Nanobody recognition of a CobW C-terminal domain

A protein surface that mixes exposed backbone with nonpolar side chains poses a double problem. A binder must replace the hydrogen bonds that the backbone makes with water, while also fitting the shape of the oily groups nearby. The site in this case, formed from strand, helix and loop, belonged to a CobW C-terminal domain-containing protein from Bacillales.

The target sequence was: MSHTHLFDFEKASQSAGWIKELNEEHTPETEQYGIASFVYRRKRPFHPERLMNWLENWPVEVVRAKGFVWLAPWNDWGILLSQAGTSISIQAAGRWMASYPEEDIQQLLQEEETWGEKWDDTYGDRLTELVLIGIDMNADDIERSLDECLLTDEEMKEDWTRFPNPFPSLLPSS

The starting binder, a nanobody of 113 residues, was: QVQLQESGGGLVQPGGSLRLSCAASGTIISNNTMGWYRQAPGKERELVASIIGRRILLYAESVEGRFTISRDNVKNTLYLQMNSLKPEDTAMYYCRDEDTDSWGQGTQVTVSS

Co-folded model of the target and the binder:
């Protein structure tokens, strides 16, 4: 079955390859300048208002970031996030495979053995994975602040489309 | 009273470029959520790109990598740089200030095949 707007797995894989390449480039020069990177990975969606506030108050020590985001009111779509310089770019990057009918999911899993390794029994392919690069950054503090943007256990039970959502509707009606 | 005046539309060949401008008066747009919307004949108006607050740029999937939204705070003007234009980009383009719910009158972009 052919689907338009399918989540671009190659873009997500490019992000993973970028992460691996950065880790291999950890040299004495970059360590001398306090430059470090880490990966923020969570299988829980972000609250839109709390994520917006975090993005507006971007930690000054984080100088570059890239990856994809699971955003609660846009549950069907993977969101590509990219930051360099003074602006943050957000873009719908395609639908999570987990948003498709189960029949289509089973067909894809049979056709692509790498999907079976990535597939979570509960969340499928939905996740947030961000590579952050910074100068003298405290990864634990940054992770804690991002974790505060994730849905709480109580919020997971709510209708996510009812959260106050400061992002203008970008997604096509479908 | 808020007024938004679009300009820069026109006829362009596929693969070409245009830069849309939206001059704002009656509001200072530097911290507002501003957007470019478009509407093709027979279709619903859709968001193309937005600047949210000071620094967050949001783009529709259909224009990824081809369009760039920006803002000149000195001129109080919003821009949309459109590159690699395709016939499906043909539409009336509207500037919107999301904070004041104000719209411009639109500027036509036509990409001939």

All structures and binding outcomes described here were computed, and none was measured. Residues are numbered sequentially along each chain, without an antibody numbering scheme.

In the starting model, the binder's CDR2 ran alongside a target strand, with R55, L57 and Y59 making backbone hydrogen bonds to the stretch from I88 to I90. Binder I52, I56 and L58 lay against a largely nonpolar surface that included target M52, L55, W74, I90, F167, P168 and L170. Each candidate was made from the best design so far, called the working design, and compared with it.

The first replacement was R55Y, in CDR2, and predicted binding improved. Arginine had paired its backbone with target I88 and rested against that residue. Tyrosine kept both contacts, leaned on target E56, and hydrogen-bonded to the backbone of the helix residues L55 and E56. Farther along, binder Y59 and A60 gained hydrogen bonds to target A92 and Q91, respectively, and binder E61 met target W77, although binder I56 left target M52. A rigid ring tipped with a hydroxyl may have anchored this end of the paired strands better than flexible arginine. R55Y was carried forward.

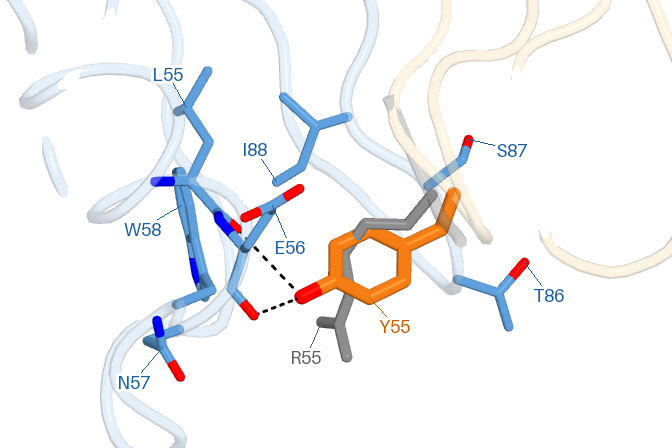
R55Y near target L55, E56 and I88, with the old side chain in gray, the new one in orange and target residues in blue. The close-ups each come from a single predicted structure, whose polar contacts are dashed; only those that persist from model to model count as bonds in the text.

The S50L candidate's predicted affinity, compared with that of the working design, was far lower. This CDR2 serine had only grazed target P168, yet with leucine the binder could not be placed reliably on the target. The position may have lacked room for a larger side chain.

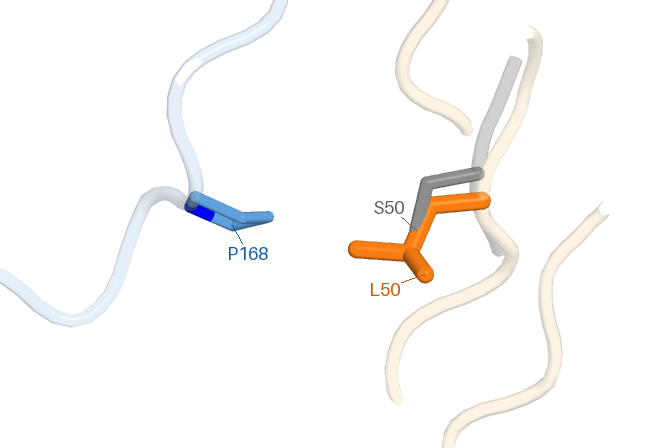
S50L beside target P168.

S50D gave a much worse binder in the prediction. The light contact with target P168 again gave way to an uncertain binding arrangement. Aspartate may have put a charge where water could not easily reach it. Since both an oily and a charged replacement fared badly, serine's small size was plausibly what suited the position, and it stayed.

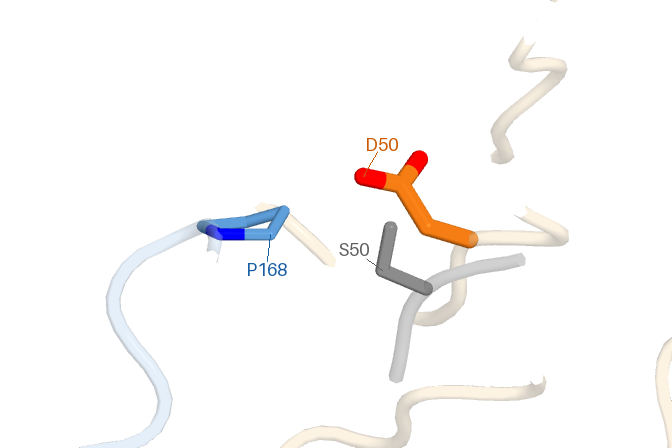
S50D beside target P168.

With I52V in place, modelled binding was weaker than for the working design. This CDR2 isoleucine had reached target M52, F167 and P168, whereas valine, one carbon smaller, reached only the first two. Binder A60 lost its hydrogen bond to target Q91, and binder E61 parted from target H5 and W77. A new contact between binder E44 and target S173 did not make up the difference. Isoleucine probably filled the nonpolar patch more completely, and it was retained.

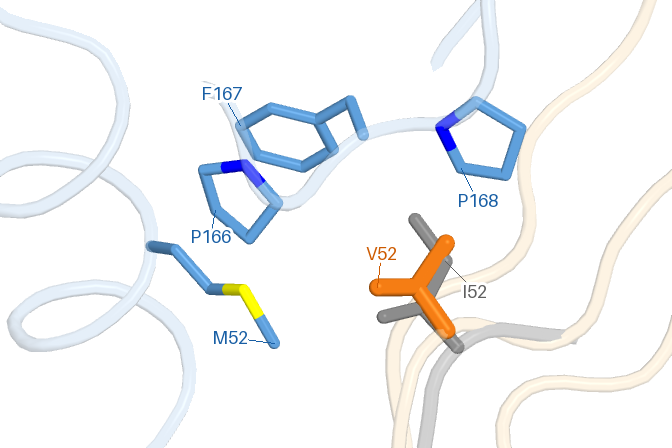
I52V among target M52, F167 and P168.

Predicted engagement of the target by the L57D candidate waned. The backbone of this CDR2 residue still bonded to target I88 and I90, but leucine's contact with target S87 was gone. Binder Y55 also lost its hold on target L55 and E56. The side chain therefore seemed to matter even where strand pairing survived, perhaps by steadying the neighboring part of the loop. Leucine remained.

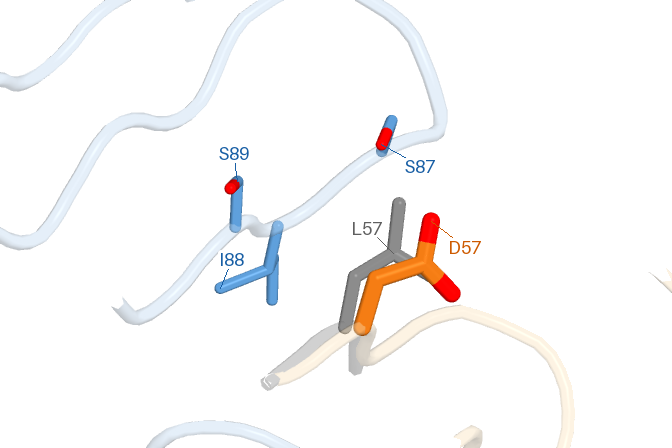
L57D alongside target S87, I88 and S89.

The next candidate combined Y55V, I56M and L57F in CDR2, and computed binding worsened sharply. The original residues had together contacted target L55, E56, S87, I88 and I90, while the candidate yielded no dependable model of the complex. Valine could not supply tyrosine's side-chain hydrogen bonds, and the other replacements altered the nonpolar shape, but their separate effects could not be told apart. None was kept.

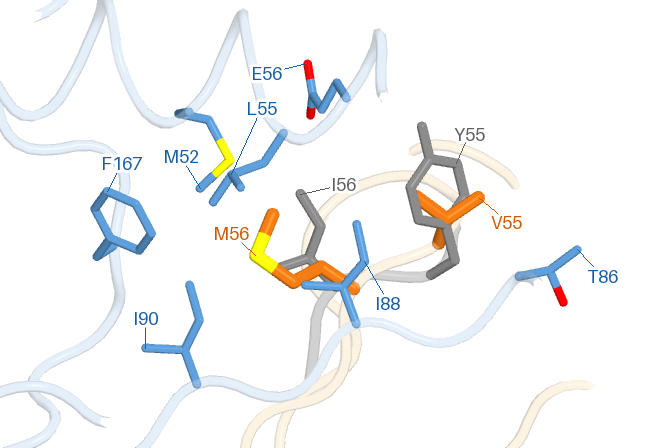
I56M and Y55V near target M52, L55, E56, I88 and I90.

The affinity expected of the L58V candidate was far below that of the working design. Leucine, in CDR2, had spanned target W74, I90, P168 and L170. Valine kept P168 and L170 but fell short of W74 and I90. The hydrogen bonds from binder Y59 and A60 to target A92 and Q91 also disappeared, as did binder E61's contact with target A93. Leucine's extra reach apparently tied the target's strand and loops into one hydrophobic cluster, and the working design kept it.

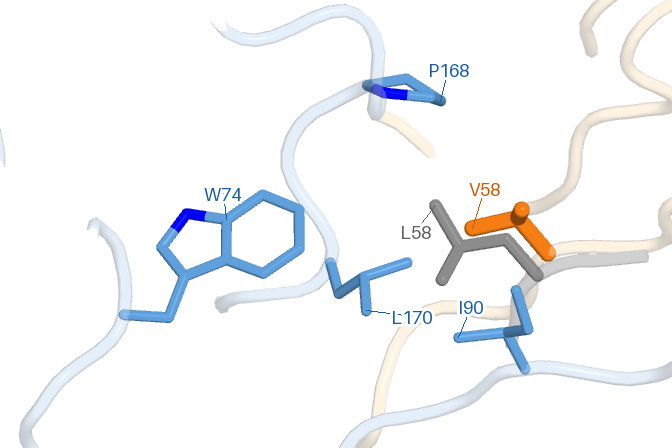
L58V among target W74, I90, P168 and L170.

M34V produced a better predicted binder. Neither methionine nor valine at this CDR1 position touched the target consistently, so the contacts did not explain the gain. This position usually points into a nanobody's core, which made an indirect effect on the loops conceivable. M34V joined R55Y in the working design.

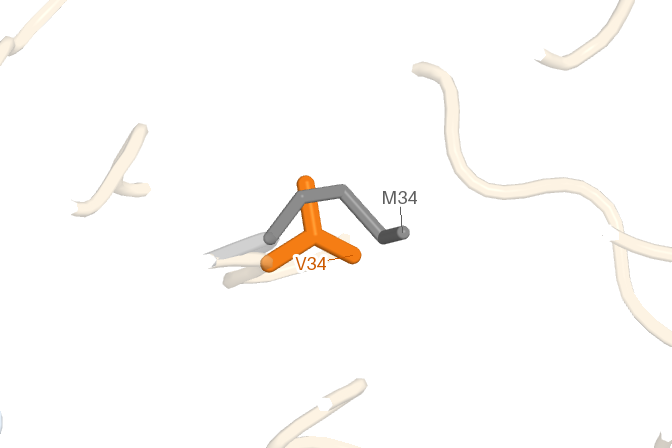
M34V in the binder, with no target residue close enough to be drawn.

With Y55L in place, predicted binding was much weaker. Leucine preserved the backbone pairing with target I88, but gave up tyrosine's hydrogen bonds to target L55 and E56 and its close fit against E56 and I88. Binder L47, in the framework, also lost touch with target S169. Nonpolar bulk alone seemed a poor substitute for the ring and its hydroxyl, and the replacement was dropped.

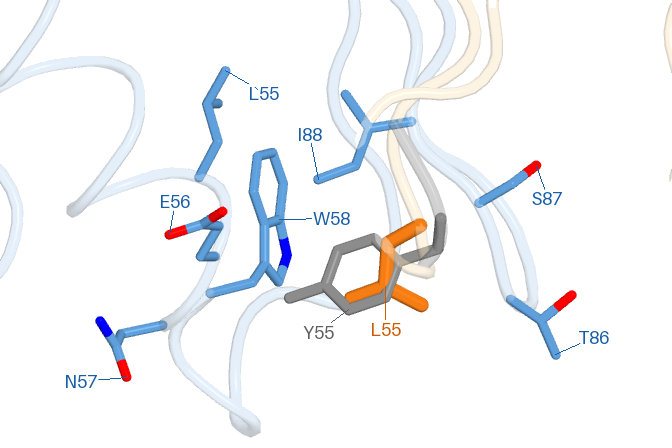
Y55L near target L55, E56 and I88.

Modelled engagement by the Y55I candidate fell steeply. Of tyrosine's contacts, isoleucine too retained only the backbone pairing with target I88. Elsewhere, binder R45 gained a backbone hydrogen bond with target S173, and binder I56 exchanged target I88 for M52, while binder L47 and A60 lost their links to target S169 and Q91. Two differently branched hydrocarbons had now fared alike, suggesting that position 55 benefited from a side chain able to bond to target backbone. Tyrosine stayed.

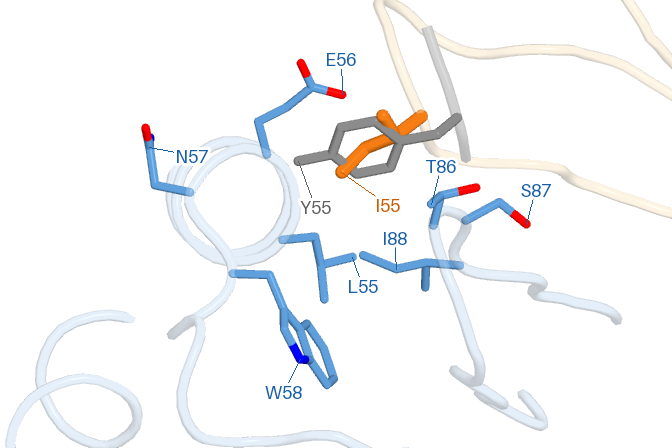
Y55I near target L55, E56 and I88.

When R54H and L58D in CDR2 were combined with E98R in CDR3, predicted binding worsened greatly. Beforehand, binder R54 had brushed target E56, binder E98 had rested on target P168, and binder L58 had occupied the hydrophobic cluster. Afterward, no placement of the binder was trustworthy. Burying aspartate among nonpolar groups would be costly, making L58D a reasonable suspect, although it was not tested alone. The set was discarded.

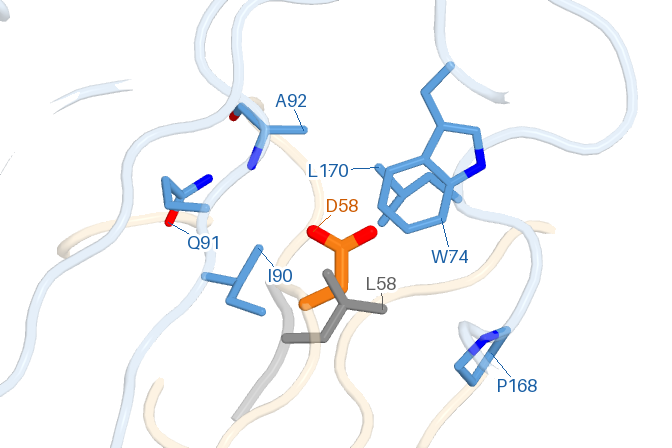
L58D among target W74, I90, P168 and L170, with the candidate laid onto the earlier design's pose.

For the candidate carrying I28T, S30R and Y55N, predicted affinity was higher than that of the working design. Positions 28 and 30, in CDR1, made no lasting target contact before or after. At position 55, asparagine kept the backbone pairing with target I88 and traded tyrosine's helix contacts for a hydrogen bond to the backbone of target T86 and a contact with S87. A short amide is well suited to bonding with nearby backbone, and it may have secured the end of the paired strands. The gain could not be assigned to any single replacement, and all three were carried forward.

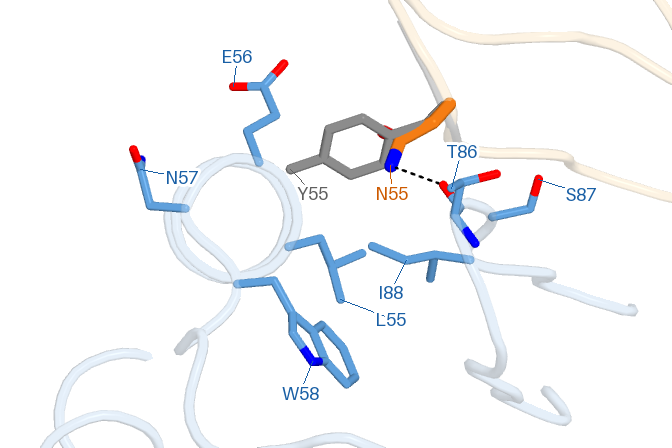
Y55N near target L55, E56, T86, S87 and I88.

T28I brought essentially no change in computed binding. It restored the original CDR1 isoleucine, which, like threonine, had no persistent contact with the target. The preceding gain therefore probably came from S30R, Y55N or both. The working design kept T28.

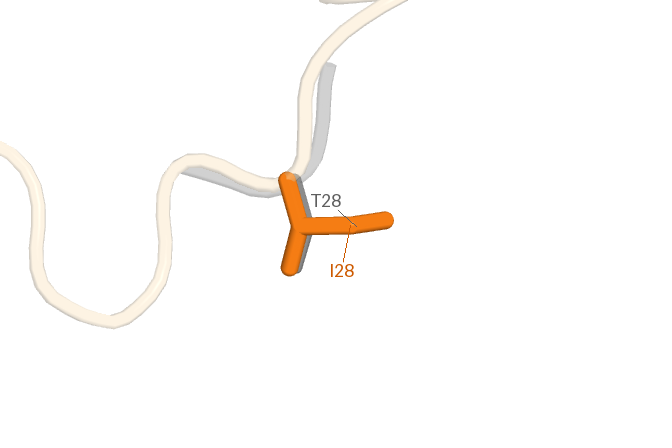
T28I in the binder, with no target residue close enough to be drawn.

With N31G, N32R and E98D in place, predicted binding was about the same as for the working design. The two CDR1 positions stayed off the interface, and aspartate in CDR3 skimmed target P168 just as glutamate had. These peripheral positions appeared tolerant, at least in this combination, but the replacements were not adopted.

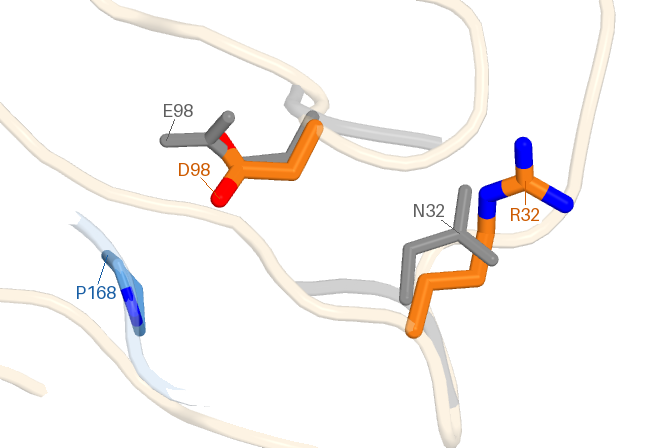
E98D and N32R, shown with target P168.

Expected engagement by the candidate bearing S50L, N55V and L57Y dropped sharply. The original CDR2 residues had lightly touched target P168 and held the stretch from target T86 to I90, but the new complex was too uncertain for its contacts to be read. S50L had already been damaging alone, and valine removed the amide that bonded to target T86. The effect of L57Y was unresolved, and the working design stood.

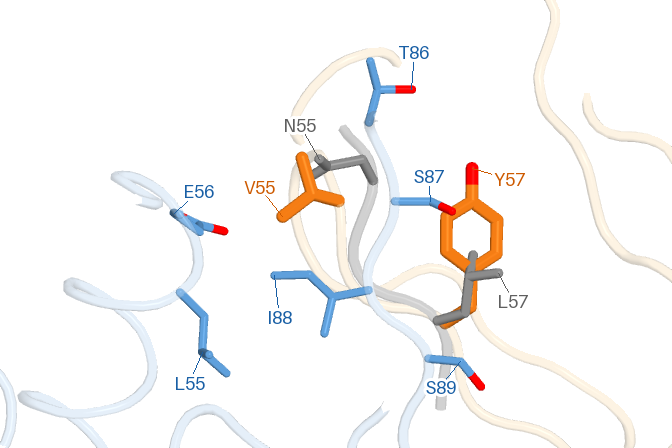
L57Y and N55V near target E56, T86, S87 and I88.

The replacements N55L, L57Y and E98D were then made together, and predicted binding worsened markedly. Binder N55 and L57 had lain along the target strand, with binder E98 just reaching target P168, whereas the candidate had no credible binding arrangement. E98D had been tolerated in another combination, so suspicion fell on the loss of the polar side chain at 55, the larger ring at 57, or both. None was adopted.

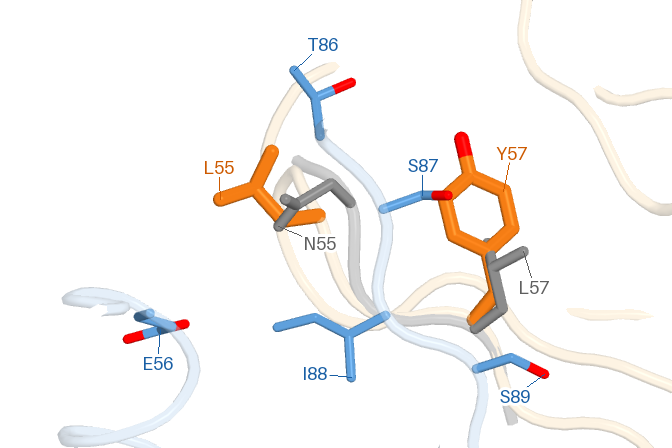
L57Y and N55L near target T86, S87, I88 and S89.

The best design overall carried I28T, S30R, M34V and R55N, the last reached by way of tyrosine. It was predicted to bind far better than the starting nanobody, and its interface was modelled with confidence.

Its sequence was: QVQLQESGGGLVQPGGSLRLSCAASGTTIRNNTVGWYRQAPGKERELVASIIGRNILLYAESVEGRFTISRDNVKNTLYLQMNSLKPEDTAMYYCRDEDTDSWGQGTQVTVSS

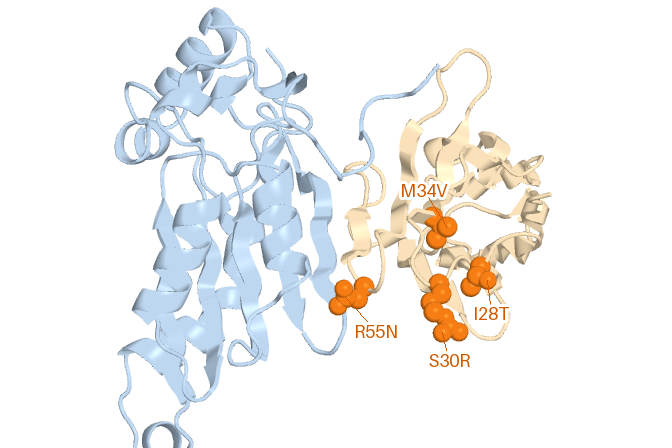
The final complex, with the target in pale blue, the binder in pale orange and the side chains that differ from the start as orange spheres.

The predictions favored a binder whose backbone at positions 55, 57 and 59 paired with target I88, I90 and A92, supported by nonpolar side chains of sufficient reach. These were isoleucine at 52 against target M52, F167 and P168, isoleucine at 56 against target L55, I88 and I90, leucine at 57 over target S87, and leucine at 58 among target W74, I90, P168 and L170. Position 55 did best with a neutral polar side chain that bonded to target backbone, either tyrosine or, in the final combination, asparagine. The framework extended the interface, with binder L47 on the target's P168 loop, binder A60 and E61 bonded to target Q91 and H5, and binder E64 in a salt bridge with target K11. Away from the interface, valine was favored over methionine at 34. The choices to avoid, by these predictions, were leucine or aspartate in place of the small serine at 50, shortening to valine at 52 or 58, a purely aliphatic side chain at 55, and aspartate at 57 and probably at 58.